# Designing an antibody against neurofascin

The target is a fibronectin type-III domain of human neurofascin: RPRDLELTDLAERSVRLTWIPGDANNSPITDYVVQFEEDQFQPGVWHDHSKYPGSVNSAVLRLSPYVNYQFRVIAINEVGSSHPSLPSERYRTSGA

The starting antibody Fv (heavy chain H:, light chain L:, each numbered sequentially; target residues unprefixed) is: VH: EVQLVESGGGLIQPGGSLRLSCAASGLTIDFYDMSWVRQAPGKGLEWVSVLYKADITNYAGSVKGRFTISRDNSKNTLYLQMNSLRAEDTAVYYCAREPPRGGLDVWGQGTTVTVSS VL: DIQMTQSPSSLSASVGDRVTITCRASQSVINLLNWYQQKPGKAPKLLIYAASSLQSGVPSRFSGSGSGTDFTLTISSLQPEDFATYYCQQDYSSLPFTFGPGTKVDIK

Backbone model:
């Protein structure tokens, strides 16, 4: 599983998410899926945000303004998906 | 399955008012940012307004102060109240859904508003 | 306002051609640039979001590239159903969100 999720470049409606790749589990990681949770709307429910190549461990995420977010990352290889990472710290977006 | 259906368009004189509706099915509109986009006859697309799921609104400068976006969650319906209509407001009006990652990924078929004397 | 321009305004092409459409923003929108396809009498359809990410259900012959101010939509092998008008749109700033003027792709 991916680990040590970090949020940087905090902006009104975007954030940079960085993670440390987990073990490859005998197959190279082909993709990462970033998921988000919005406690104001569907607390505890995770949604897909975006998908990235396995060579990437950082991404800028566009988000909705004035929402409380947490993120988690799922690693994908030829045989399936990992357990999700532990959730990131919670971040509230702002807006114009 | 997921569907947006606009209604409420018609012919109106300058200075008049109309309220457009956008009924959603297969999705819950207060979980998404929702926009109105218009297209004048033979012209390109123009973004009109957004209602963010956190209940914040923004408007294009050409309609600010005259148009109001809103929703009724119990009816799963988005609205656009258009006041002080002008000839240049003549267009097909679309409602559209925006996920946080961006891009208007579900559109209605549009409703036509014609403003003329 | 962030001004969006597109080039060319129209083009004629044959089935099988590689088609390239460009979009330029008046200031950086990072990679927050979308592409839409619209056929006459129909609502627009999202093709590409975040400059290069393919929307679910969109054929792989469509691709997007660019960042900052200069962006490109490419159709690698034009198909009969691809004759339409294509719009770029920035969703970086909602004060306001803005569309390009469109590029019409016609049958040669």
């Amino acid at each position: 599983r991916p680990r040590d999720l970090e949020l940087t470049d905090l902006a009104e409606r975007s954030v940079r998410l960085t993670w440390i790749p987990g073990d490859a589990n005998n197959s190279p990681i082909t993709d990462y899926v970033v998921q988000f949770e919005e406690d104001q709307f569907q607390p505890g429910v995770w949604h897909d945000h975006s998908k990235y190549p396995g060579s990437v461990n950082s991404a800028v995420l566009r988000l909705s303004p004035y929402v409380n977010y947490q993120f988690r990352v799922i690693a994908i290889n030829e045989v399936g998906s990992s357990h999700p990472s532990l959730p990131s710290e919670r971040y509230r977006t702002s807006g114009a | 399955e997921v569907q947006l259906v606009e209604s409420g368009g018609g012919l109106i004189q300058p200075g008049g008012s109309l309220r457009l509706s956008c009924a959603a099915s297969g999705l819950t509109i207060d979980f998404y940012d929702m926009s109105w986009v218009r297209q004048a006859p033979g012209k390109g697309l123009e973004w009109v307004s957004v209602l963010y799921k956190a209940d914040i609104t923004n408007y294009a400068g050409s309609v600010k102060g005259r148009f109001t976006i809103s929703r009724d969650n119990s009816k799963n319906t988005l609205y656009l109240q258009m006041n002080s209509l002008r000839a240049e407001d003549t267009a097909v009006y679309y409602c559209a859904r925006e996920p946080p990652r961006g891009g208007l990924d579900v559109w209605g078929q549009g409703t036509t508003v014609t403003v003329s004397s | 306002d962030i001004q969006m321009t597109q080039s060319p305004s129209s083009l004629s092409a044959s089935v099988g051609d590689r088609v390239t459409i460009t979009c330029r923003a008046s200031q950086s929108v990072i990679n927050l640039l979308n592409w839409y396809q619209q056929k006459p009498g129909k609502a627009p359809k999202l093709l590409i979001y975040a400059a290069s990410s393919l929307q679910s259900g969109v054929p792989s012959r469509f691709s997007g590239s660019g960042s900052g101010t200069d962006f490109t939509l490419t159709i690698s092998s034009l198909q009969p159903e691809d004759f339409a008008t294509y719009y770029c749109q920035q969703d970086y700033s909602s004060l306001p969100f803005t569309f390009g003027p469109g590029t019409k792709v016609d049958i040669k």

All structures and binding outcomes here are computational predictions, not measurements.

## Step 1: H:R101N + H:G102R + L:F97L

Problem: H:Arg101 rests on His49, H:Gly102 grazes Arg62, and L:Phe97 grazes Arg13 and Arg62. What follows from asparagine, arginine and leucine here?

Solution: The design is predicted to bind better and becomes the template. H:Asn101 adds a hydrogen bond to the His49 backbone, H:Arg102's backbone bonds to Arg62, and L:Leu97 only skims Arg13. H:Glu98 gains a salt bridge to Arg13. These polar links may outweigh hydrogen bonds lost elsewhere.

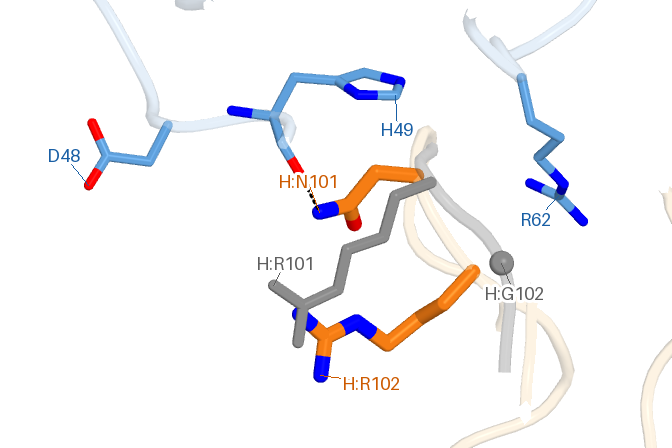
H:R101N + H:G102R near Asp48, His49 and Arg62, with old side chains gray, new ones orange and target residues blue. These views use one predicted model apiece and draw its polar contacts as dashes; the text counts only contacts that most of the models share.

## Step 2: H:Y52Q + H:P100Y + H:R102L

Problem: H:Tyr52 lies against Pro65 and Tyr66. H:Pro100 contacts Phe36 and, through its backbone, Arg62 and Leu63; H:Arg102's backbone holds Arg62. Can glutamine, tyrosine and leucine substitute?

Solution: Predicted binding is far worse. No reliable binding arrangement emerges, so contacts cannot explain why.

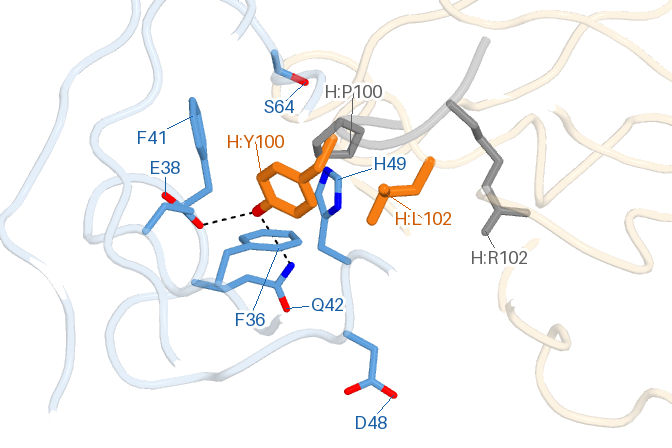
H:P100Y + H:R102L near Phe36, Glu38 and His49.

## Step 3: L:N31D + L:Y92F + L:S93T

Problem: L:Asn31 brushes Val60, L:Tyr92 brushes Ala11 through Arg13, and L:Ser93 brushes Glu12. Do similarly shaped replacements matter?

Solution: Predicted binding is essentially unchanged, and the template stays. L:Phe92 settles against Ala11, while L:Asp31 and L:Thr93 remain marginal. This edge apparently tolerates conservative substitutions.

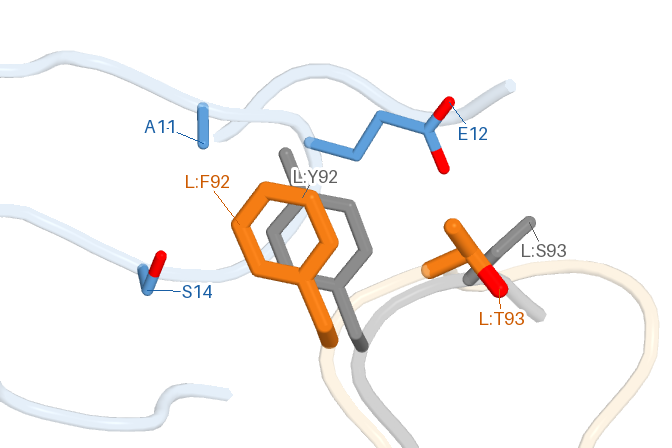
L:Y92F + L:S93T near Ala11, Glu12 and Ser14.

## Step 4: H:P99A + L:L97F

Problem: H:Pro99's backbone bonds to Arg62, and L:Leu97 skims Arg13. What happens with alanine and the original phenylalanine?

Solution: The pair is predicted to bind worse. H:Ala99 keeps the bond and L:Phe97 presses on Arg13, but H:Pro100 loses its Leu63 bond and H:Tyr52 leaves Tyr66. Proline's rigid ring may help shape CDR-H3.

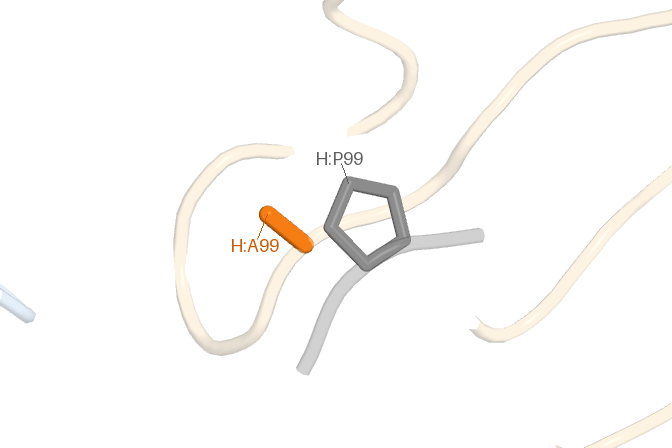
H:P99A, with no target residue close enough to draw.

## Step 5: H:I56L + L:Y92N

Problem: H:Ile56 leans on Tyr66, and L:Tyr92 remains peripheral. How do leucine and asparagine fare?

Solution: This variant is expected to bind worse. H:Leu56 additionally reaches Pro65 and Gly95, and L:Asn92's backbone bonds to Arg13. However, the H:Glu98–Arg13 salt bridge and H:Pro100–Leu63 bond disappear, perhaps costing more than the new contacts repay.

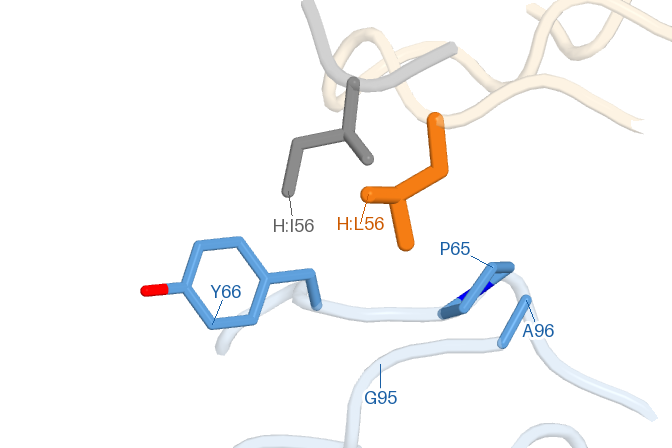
H:I56L near Pro65, Tyr66 and Gly95.

## Step 6: H:D30Y + L:I30V

Problem: H:Asp30 hardly reaches Phe41, while L:Ile30 sits against Val60. What do tyrosine and valine change?

Solution: The pair is predicted to bind better, giving a new template. H:Tyr30 and H:Phe31 now both meet Phe41, L:Val30 retains Val60, and L:Tyr92 settles on Ala11. An aromatic ring probably suits nonpolar Phe41 better than a carboxylate, though neither substitution is tested alone.

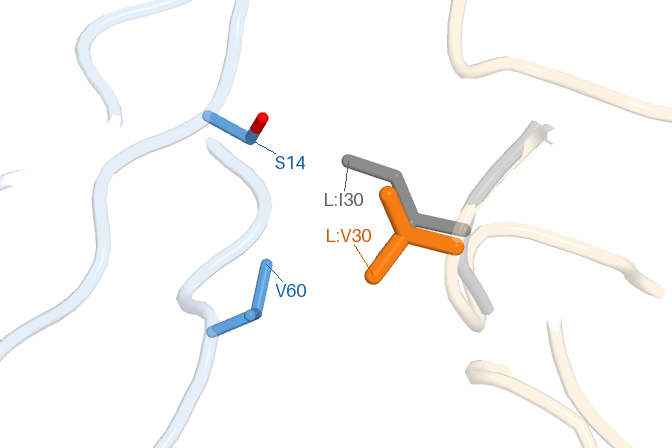
L:I30V near Ser14 and Val60.

## Step 7: H:K53P + L:L32F

Problem: H:Lys53 pairs with Glu38 and touches Phe41; L:Leu32 lies along Arg62. What comes of proline and phenylalanine?

Solution: The design is predicted to bind far worse. H:Pro53 contacts Phe41 and Val67 but cannot form the salt bridge. L:Phe32 spreads across Ser14, Val60 and Arg62, while H:Ala54 leaves Tyr66. Lost charge pairing, crowding or both could be responsible.

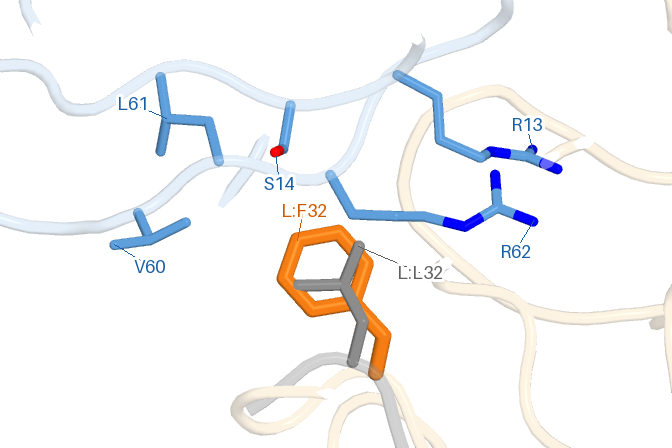
L:L32F near Ser14, Val60 and Arg62.

## Step 8: H:D33L + H:N101G

Problem: H:Asp33 hydrogen-bonds to Ser64, and H:Asn101 both touches and bonds to His49. Can leucine and glycine stand in?

Solution: Modelled binding becomes far worse. H:Leu33 touches Ser64 but cannot bond with its side chain. H:Gly101 makes backbone bonds to His49 and Arg62, while H:Pro100 loses its bonds to Arg62 and Leu63. Glycine's flexibility may rearrange the loop.

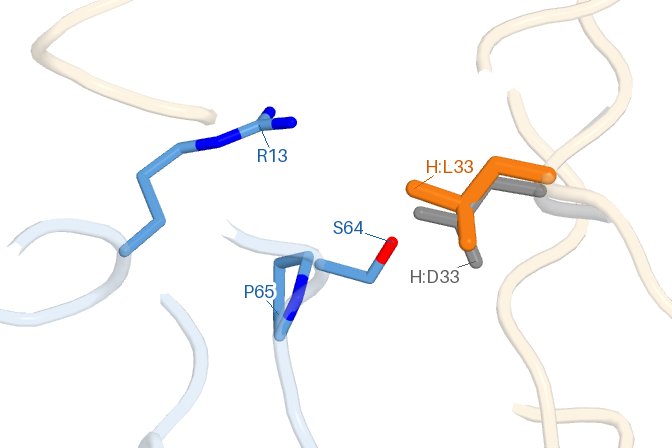
H:D33L near Arg13, Ser64 and Pro65.

## Step 9: L:D91E + L:Y92A

Problem: L:Asp91 forms a salt bridge with Arg62, and L:Tyr92 covers Ala11. What about a longer acid beside a smaller neighbor?

Solution: The result is predicted to bind worse. L:Glu91 preserves the bridge and L:Ser94 gains a bond to Ala96, but L:Ala92 abandons Ala11 and merely grazes Arg13. Losing the ring's packing is one plausible cause.

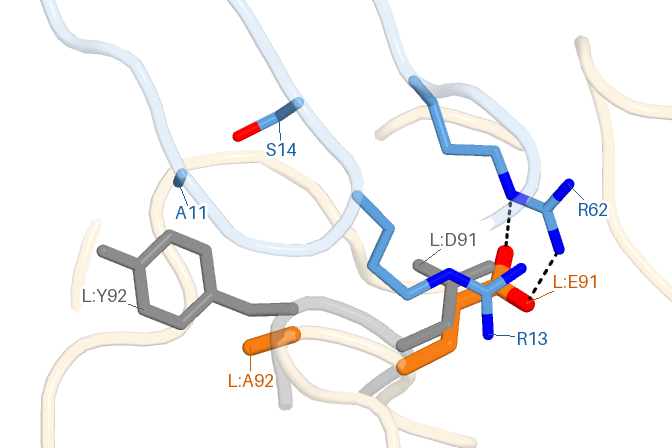
L:Y92A + L:D91E near Ala11, Arg13 and Arg62.

## Step 10: H:P99H + H:P100M + H:R102Q

Problem: All three original residues hold Arg62 through their backbones, and H:Pro100 also engages Phe36 and Leu63. How do histidine, methionine and glutamine compare?

Solution: They are predicted to bind worse. H:His99 has no stable contact, H:Met100 meets Phe36 and Asp48, and H:Gln102 takes over His49 from H:Asn101. The loop seems to shift, surrendering its backbone grip on Arg62.

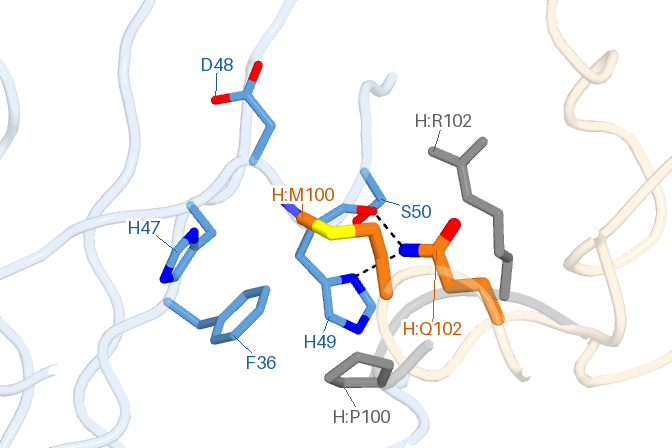
H:P100M + H:R102Q near Phe36, Asp48 and His49, with the old binder overlaid on the new pose.

## Step 11: H:F31L + H:P99N

Problem: H:Phe31 rests on Phe41 and Gln42, and H:Pro99 bonds to Arg62. Will leucine and asparagine serve?

Solution: The prediction is for worse binding. H:Leu31 scarcely reaches either partner, and H:Tyr30 loses Phe41. H:Asn99 keeps its backbone bond, but H:Pro100 loses its own to Arg62. Reduced aromatic packing and a looser loop may both contribute.

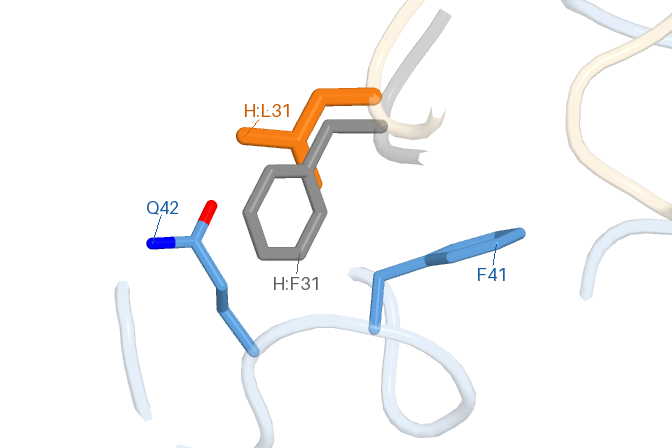
H:F31L near Phe41 and Gln42.

## Step 12: H:K53L + L:Y92R

Problem: H:Lys53 engages Glu38 and Phe41, while L:Tyr92 contacts Ala11. What if leucine and arginine replace them?

Solution: This combination is expected to bind worse. H:Leu53 touches Phe41 and Val67, L:Arg92 only brushes Arg13, and L:Ser94 loses its hydrogen bonds to Glu12. As with proline, nonpolar contact at H:53 may not compensate for the missing salt bridge.

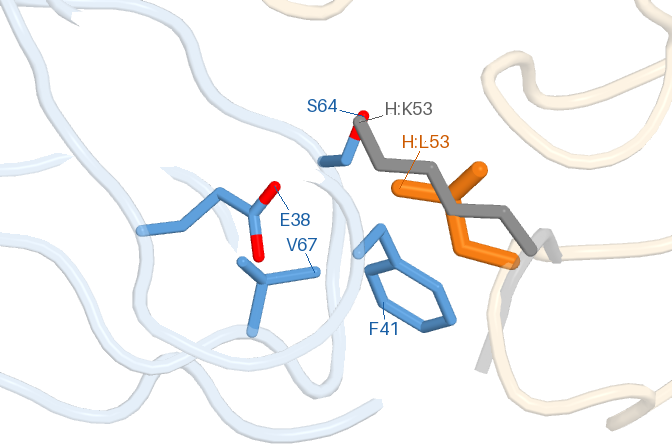
H:K53L near Glu38, Phe41 and Val67.

## Step 13: H:A54V + L:L95F

Problem: H:Ala54 touches Tyr66, and L:Leu95 just grazes Glu12. What do larger nonpolar side chains do?

Solution: They are predicted to bind better, and the template adopts both. H:Val54 spans Phe41 and Tyr66, and L:Phe95 lies against Ala96. L:Ser94 gains contact with Pro65 and Gly95 and bonds to the Ala96 backbone. The added bulk probably fills spare room.

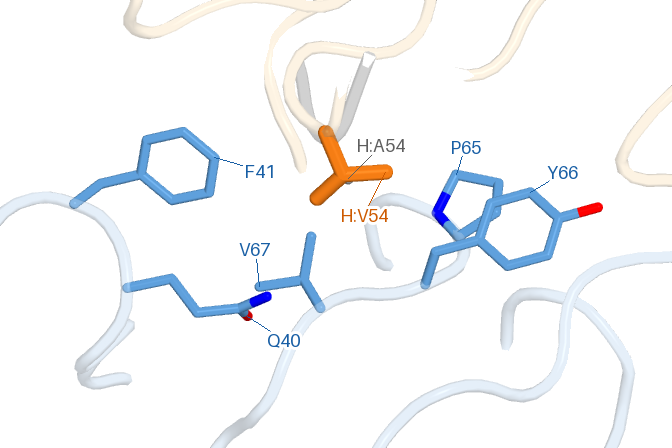
H:A54V near Phe41, Pro65 and Tyr66.

## Step 14: H:P100S + H:R102L

Problem: H:Pro100 engages Phe36, Arg62 and Leu63, and H:Arg102's backbone bonds to Arg62. How do serine and leucine perform?

Solution: Predicted binding is worse. Both keep those interactions, and H:Ser100 adds hydrogen bonds to Glu38 and Tyr69, while L:Ser94 leaves Gly95. The contacts do not readily explain the decline; proline's rigidity or arginine's charge may matter.

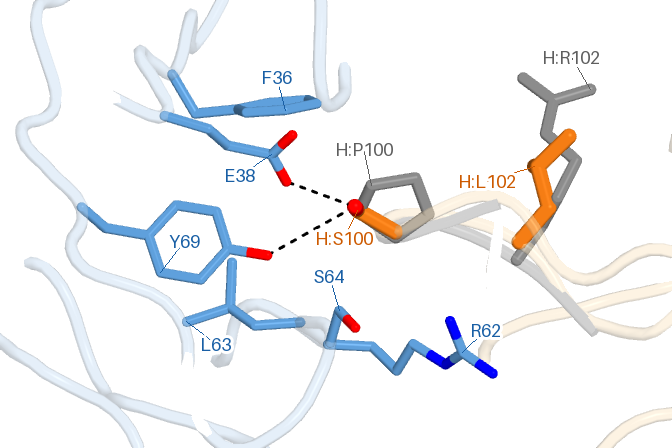
H:P100S + H:R102L near Phe36, Glu38, Arg62 and Tyr69.

## Step 15: H:F31W + L:L32F + L:L97F

Problem: H:Phe31 contacts Phe41 and Gln42, L:Leu32 contacts Arg62, and L:Leu97 skims Arg13. What happens when all three grow?

Solution: The design is predicted to bind far worse. H:Trp31 keeps its partners, L:Phe32 adds Ser14 and Val60, and L:Phe97 meets Arg13. Yet other light-chain contacts with Val60, Ala11 and Pro65 vanish, suggesting that the bulk displaces neighboring residues.

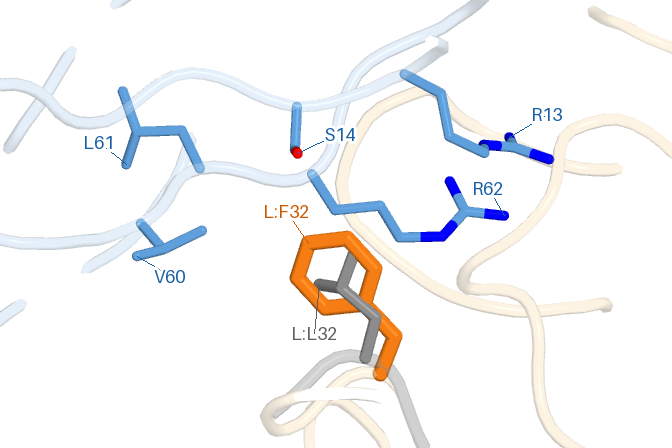
L:L32F near Arg13, Ser14, Val60 and Arg62.

## The resulting design

The best design, from step 13, carries H:D30Y + H:A54V + H:R101N + H:G102R + L:I30V + L:L95F + L:F97L and is predicted to bind far better than the start: VH: EVQLVESGGGLIQPGGSLRLSCAASGLTIYFYDMSWVRQAPGKGLEWVSVLYKVDITNYAGSVKGRFTISRDNSKNTLYLQMNSLRAEDTAVYYCAREPPNRGLDVWGQGTTVTVSS VL: DIQMTQSPSSLSASVGDRVTITCRASQSVVNLLNWYQQKPGKAPKLLIYAASSLQSGVPSRFSGSGSGTDFTLTISSLQPEDFATYYCQQDYSSFPLTFGPGTKVDIK

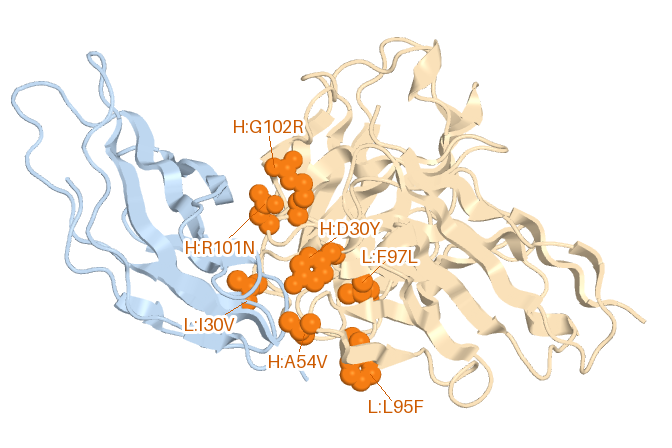
The final complex, with the target pale blue, the binder pale orange and changed side chains as orange spheres.

## What this target wants

The predictions favor a polar network around Arg62: acids at H:98 and L:91, backbone hydrogen bonds from H:Pro99, H:Pro100 and H:Arg102, and L:Leu32 alongside. Nearby, they favor H:Asn101 for His49, H:Asp33 for Ser64 and positively charged H:Lys53 for Glu38.

Around Phe41 and Tyr66, they favor aromatic H:Tyr30, H:Phe31 and H:Tyr52 with branched H:Val54 and H:Ile56. On the light chain, they favor a ring at L:92 for Ala11, L:Ser94 for Glu12 and L:Phe95 for Ala96.

They disfavor replacing the CDR-H3 prolines, removing the charges at H:33 or H:53, and placing phenylalanine at L:32 or L:97. Because substitutions always came in groups, each individual preference is an inference. Extra contacts often accompany worse predicted binding, so judge a substitution by what its neighbors lose as well as by what it gains.